Engineer: The target is the C-terminal Actinobacteria domain-containing HTH-type transcriptional regulator AlkX from Nocardioides albidus.

Target sequence: MLVGHADDPRTGLEEGLRLFLETAAEDPLIGRVRSGDAHHDLVRIVTTDAAPLLVRVAEHLETAATAAWPHVDPATRGELARVLARLAVGYVTMPPEYDDSPAAIAAGLSVLLAPR

Starting minibinder: SEEELKEIKELKERYKKLGEKAEKTFDKKYENDPEFKKKIKKEADAIVKSGELSPEEAEEVAKKNVKKIAKALIKVYLDLLEFAEERVRERERQ

Here is the predicted structure of the unmutated complex.
């Protein structure tokens, strides 16, 4: 009997990341954050004062992962949530480093990050 | 200022609606993208092999799980705007 991949998070990660990245790429507010034209409080929240944001994001991502993938190891879900939180905030503050599309980035990240 | 708070409230409403549209976007993609449908059916097949659900039940679980994660990632923008709103309100009290 194959030990199942019945609770495989890869597809959800890929589609969620793609939607997130596509939104960031076209959003005027995020564009202003990335260019330094945004309100100072907003820039501080995602840079020097980002710890509260990272905690909040990781908490709700872990809650969603727990509900969606209850059979994935709990420690693994927590680690994934914390990594995703940092990646998400990073993409709010800076565009992708390479010319890859949101779809390509999401596909690559989902392969690397999905638990086995 | 009140103008800043109004802008933030309008952006929050936009991102809430984007989260609500994620389910509609998923359903449209499922109907129209053969590769996406194949991925969802593959996940559902794995669930059927666990022996707990019928094929139809397994497919609905697979769809629901993808939707949950996608919506959770979109909420990051709401978290950002909620913290921005708090900072503006704090500044206005001083």
């Amino acid at each position: 009997m194959l030990v199942g991949h019945a609770d495989d998070p890869r597809t959800g990660l890929e589609e969620g990341l793609r939607l997130f990245l596509e939104t960031a790429a076209e959003d005027p507010l995020i564009g202003r954050v990335r260019s330094g034209d945004a309100h100072h409080d907003l820039v501080r929240i995602v840079t020097t004062d980002a710890a509260p944001l990272l905690v909040r994001v990781a908490e709700h991502l872990e809650t969603a992962a727990t509900a969606a993938w209850p059979h994935v190891d709990p420690a693994t879900r927590g680690e994934l949530a914390r990594v995703l939180a940092r990646l998400a905030v990073g993409y709010v503050t800076m565009p992708p480093e390479y010319d890859d599309s949101p779809a390509a980035i999401a596909a690559g990240l989902s392969v690397l990050l999905a638990p086995r | 200022s009140e103008e800043e708070l109004k802008e933030i409230k309008e952006l929050k409403e936009r991102y809430k609606k984007l989260g609500e549209k994620a389910e509609k976007t998923f359903d449209k993609k499922y109907e129209n993208d053969p590769e996406f449908k194949k991925k969802i059916k593959k996940e559902a097949d794995a669930i059927v092999k666990s022996g707990e659900l019928s094929p139809e039940e397994a497919e609905e679980v697979a769809k629901k799980n993808v939707k949950k994660i996608a919506k959770a990632l979109i909420k990051v923008y709401l978290d950002l705007l909620e913290f921005a709103e708090e900072r503006v309100r704090e500044r206005e009290r001083q």

Analyst: Every structure and binding effect discussed here is computed rather than measured.

Engineer: In the binder, is lysine in place of Glu13, leucine in place of Lys68 and isoleucine in place of Phe83 an upgrade?

Analyst: Yes, a predicted upgrade, and the new baseline. On helix 3, Leu68 adds target Ala64 to its contacts with Ala67 and Ala68, a patch that plausibly suits a nonpolar chain. Ile83 keeps target Ile45 but leaves Pro52 and Leu53. Position 13, on helix 1, makes no lasting contact. No replacement can be credited alone.

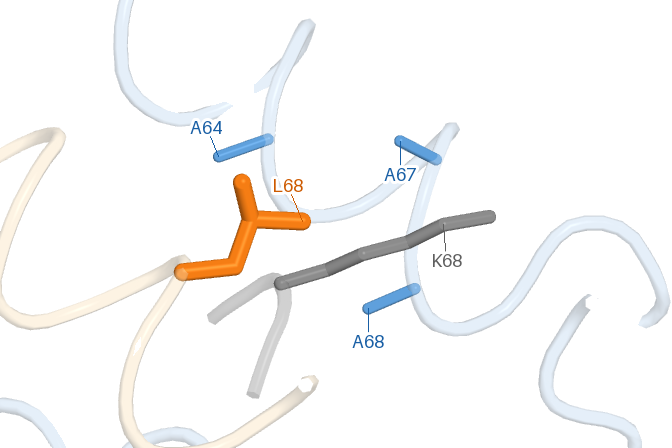
Leucine in place of Lys68 near target Ala64, Ala67 and Ala68, with the old side chain gray, the new orange and the target blue. Throughout, dashed lines are the polar contacts of just the one model drawn; only those that persist from model to model count as bonds in the text.

Engineer: With alanine in place of Phe26 and leucine in place of Glu43, would binding get stronger?

Analyst: No, predicted binding stays about the same, so the baseline stands. Ala26, on helix 1, still meets target Leu19. On helix 2, Leu43 rests against target Thr11 and Gly12 where glutamate only grazed the surface, without net benefit.

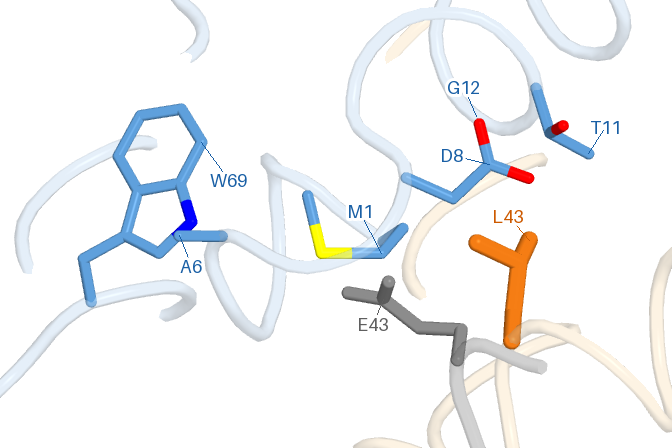
Leucine in place of Glu43, near target Thr11 and Gly12.

Engineer: How do leucine in place of Ile74 and phenylalanine in place of Tyr77 affect recognition?

Analyst: Predicted recognition improves, and both carry forward. On helix 3, Leu74 adds target Thr23 to Phe20. Phe77 gives up tyrosine's hydrogen bond to the target's Ala88 backbone, keeps Phe20 and Val92, and gains Ala24 and Ile30. Broader packing may outweigh the lost bond.

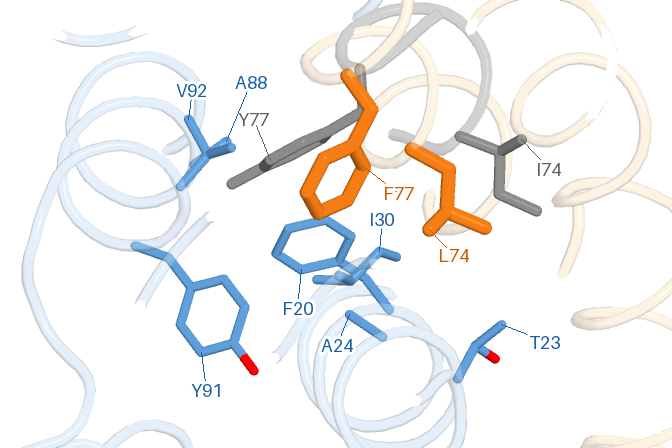
Leucine in place of Ile74 and phenylalanine in place of Tyr77, near target Phe20, Thr23 and Ile30.

Engineer: What happens to the thermodynamic favourability of binding with asparagine in place of Leu68 and tryptophan in place of Ile83?

Analyst: It is predicted to go down. Polar Asn68 hardly reaches target Ala64, which leucine covered. Further along helix 3, bulky Trp83 trades target Leu53 and Arg56 for Ile45 and Asp49, and the binder's Glu86 loses its salt bridge to Arg56. Either replacement could be responsible.

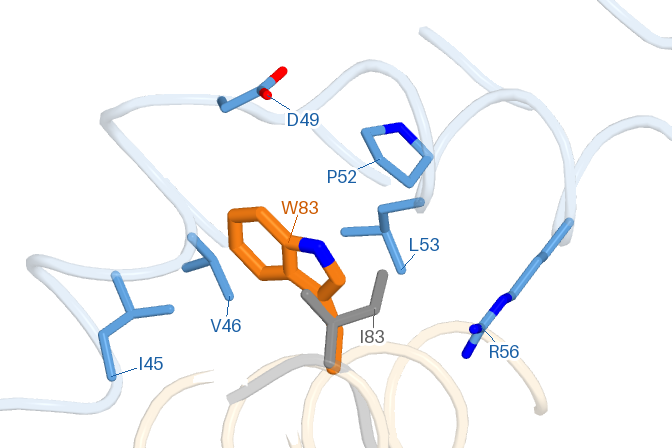
Tryptophan in place of Ile83, near target Ile45, Asp49 and Pro52.

Engineer: Are valine in place of Ile69 and glutamate in place of Asp79 a help, a hindrance or neither?

Analyst: Neither, the predictions say. On helix 3, the shorter Val69 loses target Ala64. Glu79 keeps the hydrogen bond to target His60 and forms a salt bridge with Arg56, but the binder's Glu82 loses its own, so the pairing may simply have moved.

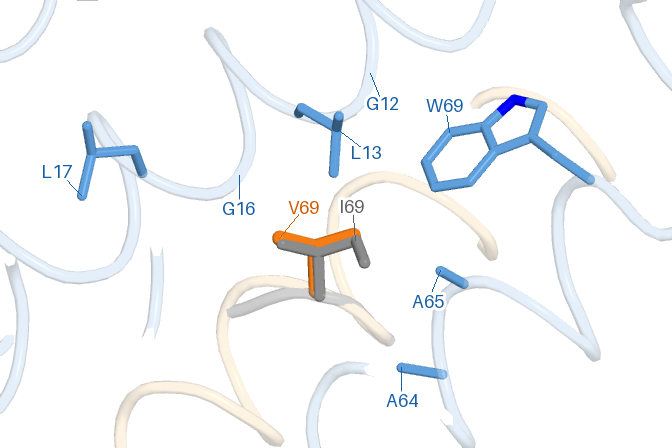
Valine in place of Ile69, near target Leu13, Gly16, Ala64 and Trp69.

Engineer: Is tyrosine in place of Asp79 with glutamine in place of Arg87 an upgrade?

Analyst: More of a predicted sidegrade. Tyr79 loses the hydrogen bond to target His60 but lies against Arg56, Val57 and His60. Late in helix 3, Gln87 exchanges arginine's bonds to the target backbone at Ile45, Val46 and Asp49 for bonding with Arg44. Those original bonds seem replaceable.

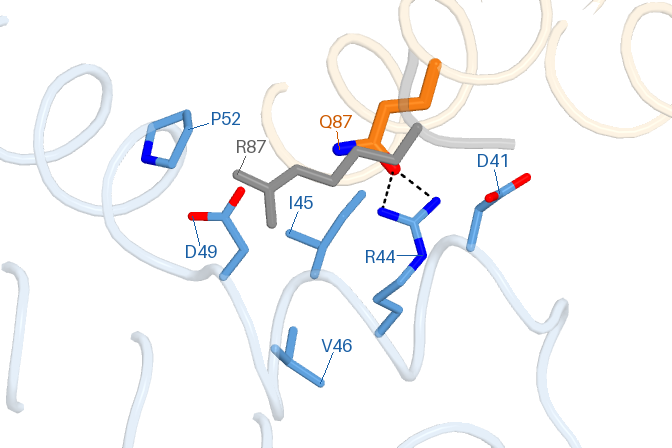
Glutamine in place of Arg87, near target Arg44, Ile45 and Asp49.

Engineer: Would valine in place of Ile8 and tyrosine in place of Leu73 strengthen binding?

Analyst: No, it is expected to weaken. Val8, on helix 1, loses target Leu42. Mid-helix 3, Tyr73 keeps leucine's contacts with target Leu17, Phe20, Leu61 and Leu84, and adds Ala88. A larger ring with a hydroxyl may fit this hydrophobic pocket poorly.

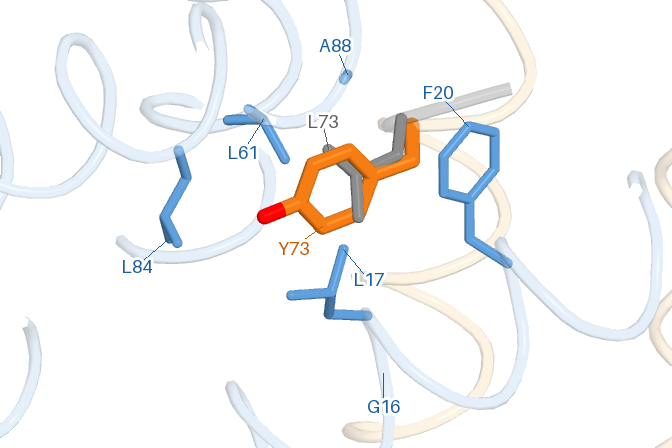
Tyrosine in place of Leu73, among target Leu17, Phe20, Leu61 and Ala88.

Engineer: How does recognition respond to lysine in place of Ile47, again with tyrosine in place of Leu73?

Analyst: It suffers in the model. On helix 2, Lys47 loses isoleucine's contact with target Ala6 and only brushes Asp7 and Trp69. Tyr73 occupies the same pocket, also touching target Gly16. Its presence in both setbacks makes it the likelier cause, though it never appears alone.

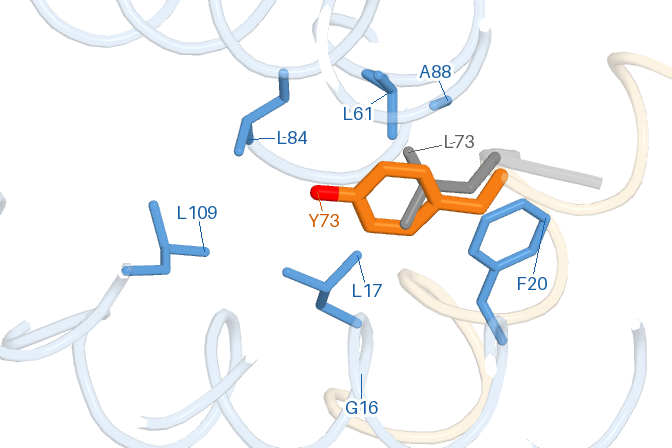
Tyrosine in place of Leu73, with target Gly16, Phe20, Leu84 and Ala88.

Engineer: How is favourability affected by asparagine in place of Leu81 and threonine in place of Ile83?

Analyst: Computed favourability is essentially unaffected. On helix 3, position 81 only skims target Leu42 either way. Thr83 keeps target Val46, loses Pro52 and Leu53, and hydrogen-bonds to Arg56, which may offset the reduced packing.

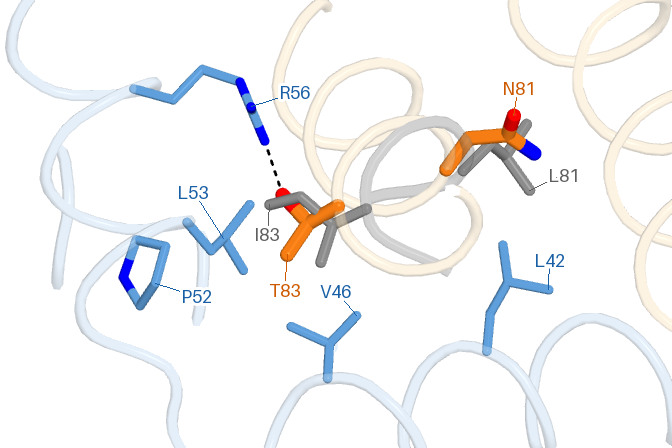
Asparagine in place of Leu81 and threonine in place of Ile83, near target Leu42, Val46 and Arg56.

Engineer: What is your verdict on glutamine in place of Asn65 and arginine in place of Phe77?

Analyst: A predicted help, giving a new baseline. On helix 3, Gln65 hydrogen-bonds to the target's Ala68 backbone and reaches Trp69. Arg77 leaves target Phe20, Ala24 and Val92, keeps Ile30, hydrogen-bonds to Thr23 and forms a salt bridge with Asp27. Arginine's long stem and charged tip seem suited to this mixed surface, but the pose also shifts, so the credit is uncertain.

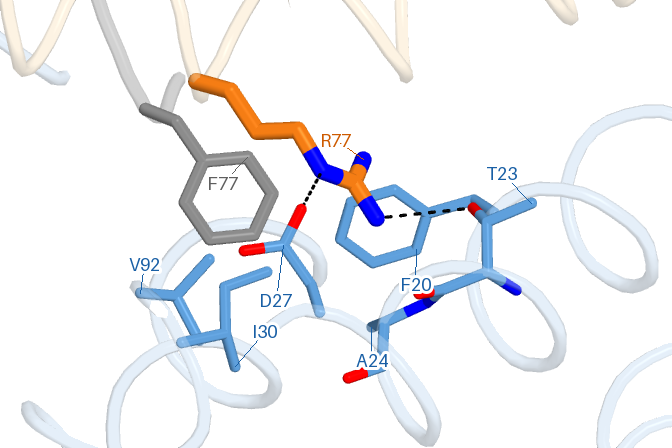
Arginine in place of Phe77, near target Thr23, Asp27 and Ile30.

Engineer: Is leucine in place of Arg77 with arginine in place of Asp79 an upgrade?

Analyst: No, a predicted downgrade. Leu77 touches target Ile30 and Val92 but cannot keep the polar links to Thr23 and Asp27. Arg79 loses the bond to target His60 and puts positive charge beside Arg56. Both could cost something.

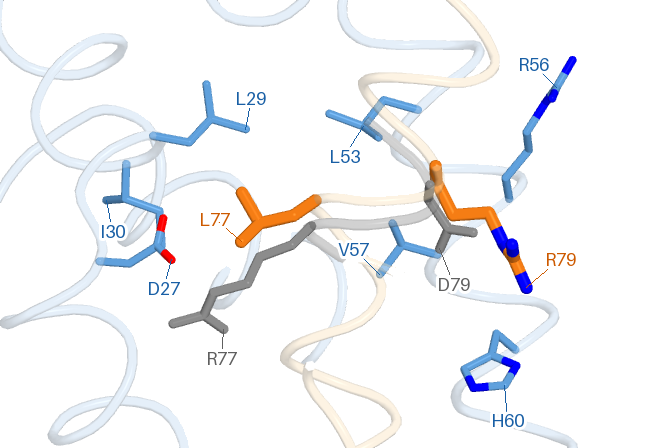
Leucine in place of Arg77 and arginine in place of Asp79, near target Asp27, Ile30, Arg56 and His60.

Engineer: If the binder carried tyrosine in place of Phe26 and threonine in place of Val76, would it bind more strongly?

Analyst: No, modelled binding weakens, even though Tyr26 adds hydrogen bonds to target Glu15 and Arg18. On helix 3, Thr76 meets target Val57 as valine did, but brings a hydroxyl to a nonpolar contact. The cost of shedding its water might explain the decline.

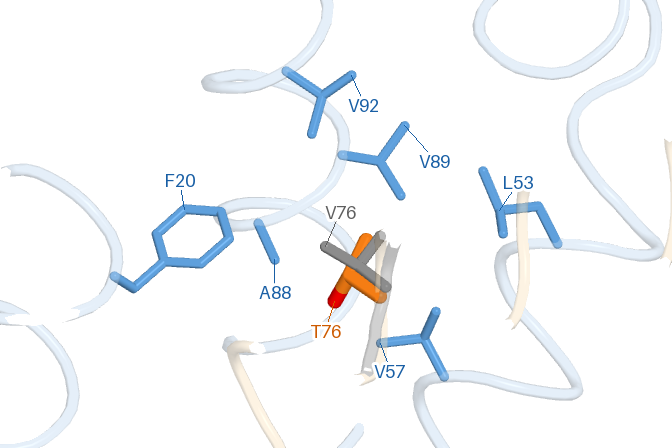
Threonine in place of Val76, near target Phe20, Val57 and Val92.

Engineer: What do asparagine in place of Ile47 and tryptophan in place of Asp79 do to recognition?

Analyst: Predicted recognition suffers badly. Position 47 goes from no lasting contact to grazing target Ala68 and His71. Trp79 lies against target Arg56, Val57 and His60 without aspartate's hydrogen bond. Tyrosine did likewise and was tolerated in an earlier baseline, so these contacts don't explain such a large drop.

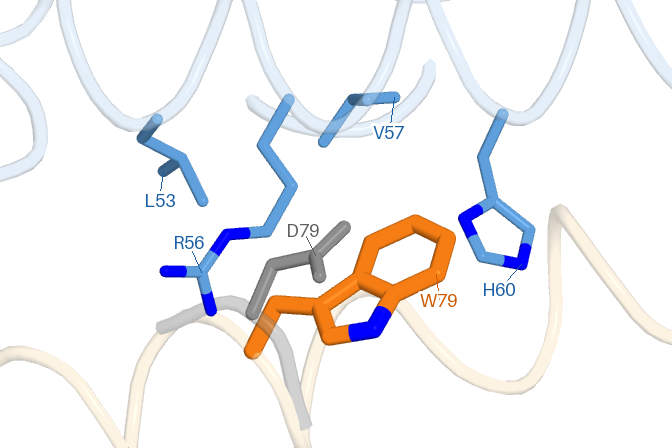
Tryptophan in place of Asp79, near target Arg56, Val57 and His60.

Engineer: How does favourability change with glutamate in place of Lys39 and tyrosine in place of Leu53?

Analyst: It falls, by prediction. On helix 2, Lys39 formed salt bridges with target Glu14 and Glu15, and Glu39 has no lasting contact. Position 53, in a binder loop, stays clear of the target, so reversing the charge beside an acidic patch is the likelier cause.

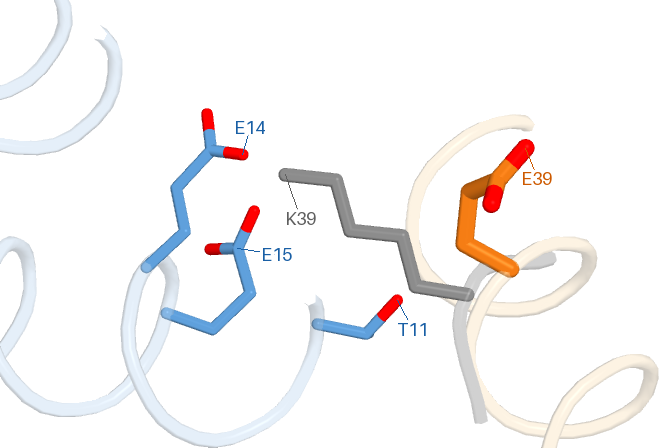
Glutamate in place of Lys39, near target Glu14 and Glu15.

Engineer: Are phenylalanine in place of Tyr15 and methionine in place of Ala70 a help or a hindrance?

Analyst: A large predicted hindrance. On helix 1, Tyr15 hydrogen-bonded to target Asp27 and touched Leu29, and Phe15 does neither. On helix 3, Met70 presses on target Glu15 and Gly16, where alanine made little contact. The binder's Phe26 and Lys39 both lose hold of Glu15, suggesting crowding.

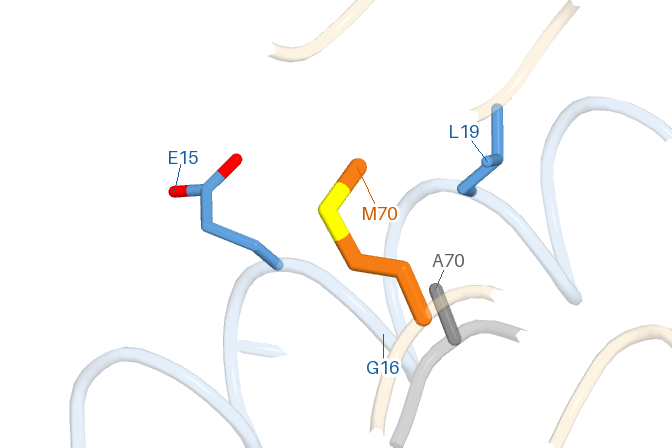
Methionine in place of Ala70, near target Glu15, Gly16 and Leu19.

Engineer: Is leucine in place of Gln65 with lysine in place of Leu73 an upgrade?

Analyst: No, a severe predicted downgrade. The binder can't be placed reliably, so its new contacts are unknown. Leucine's side chain cannot make Gln65's bond to target Ala68, and Lys73 would bury a charge among target Leu17, Phe20 and Leu61, which is probably costly.

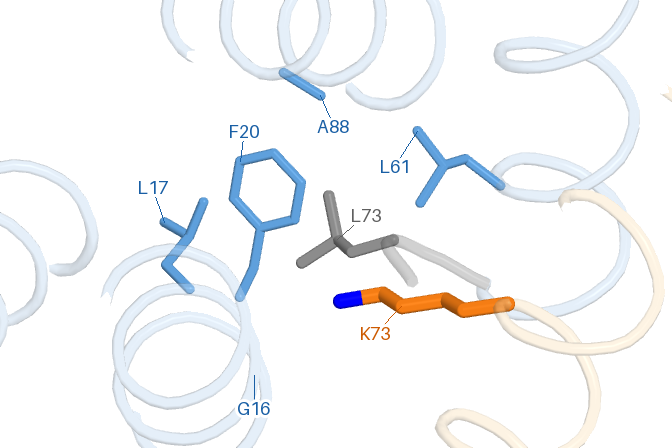
Lysine in place of Leu73, laid onto the baseline's pose among target Leu17, Phe20 and Leu61.

Engineer: Would methionine in place of Phe26 and valine in place of Ala72 strengthen binding?

Analyst: No, it is expected to weaken sharply. Met26 still touches target Glu15 and Leu19, and Val72, on helix 3, still touches target His60 and Leu61, so the contacts offer no explanation. Branched valine may be too bulky here, and it favors helices less than alanine.

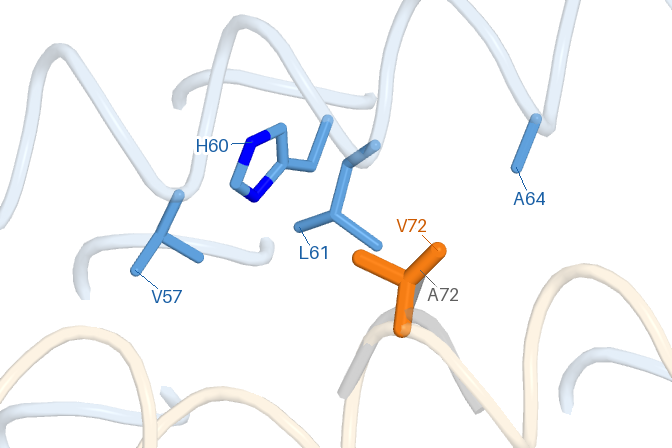
Valine in place of Ala72, near target His60 and Leu61.

Engineer: How is recognition affected by isoleucine in place of Val66 and phenylalanine in place of Ala72?

Analyst: It suffers greatly in the prediction, with no trustworthy arrangement of the complex. On helix 3, Val66 lay against target Thr11, and Ala72 against His60 and Leu61. Both replacements add bulk, and this second setback involving position 72 suggests little room there.

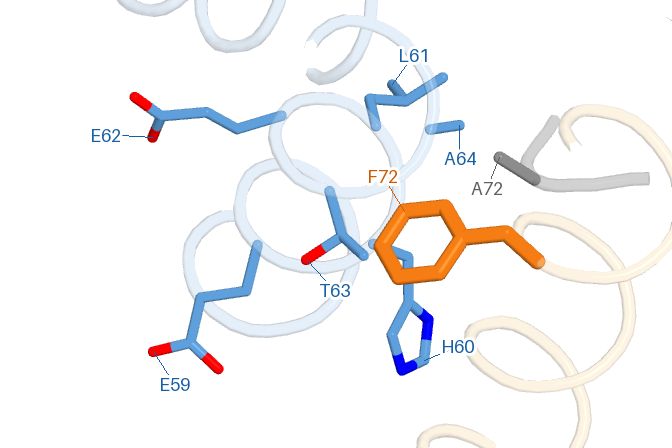
Phenylalanine in place of Ala72, laid onto the baseline's pose near target His60, Leu61 and Ala64.

Engineer: Which design comes out best?

Analyst: The baseline from round ten, carrying Lys13, Gln65, Leu68, Leu74, Arg77 and Ile83. It is predicted to bind far better than the start, with a confidently modelled interface.

Final sequence: SEEELKEIKELKKRYKKLGEKAEKTFDKKYENDPEFKKKIKKEADAIVKSGELSPEEAEEVAKKQVKLIAKALLKVRLDLLEIAEERVRERERQ

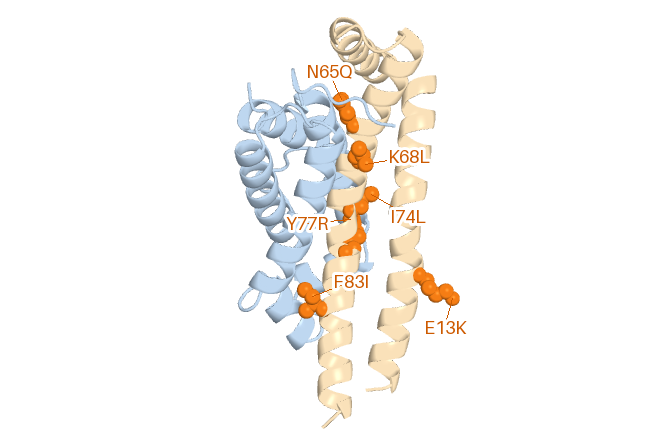
The whole final complex, with the target pale blue, the binder pale orange and side chains that differ from the start as orange spheres.

Engineer: What does this target want from a binder?

Analyst: Replacements came in groups, so individual preferences are inferred. The predictions favor a largely nonpolar face on binder helix 3: Leu68 against the target's alanines, Leu73 in the pocket around target Phe20, Val76 against target Val57, and Leu80 and a compact residue at 83 near target Ile45 and Val46. Binder positions 70 and 72 do best as alanine.

Around that face, they favor matched polar groups: binder Arg77 and Tyr15 for target Asp27, Lys39 for target Glu14 and Glu15, Gln65 for the target's Ala68 backbone, and an acid at 79 near target Arg56 and His60, though tyrosine is tolerated there.

They argue against bulk at binder positions 70 and 72, tyrosine or lysine at 73, polar residues at 68 and 76, tryptophan at 79 or 83, and like charges facing each other at 39 or 79.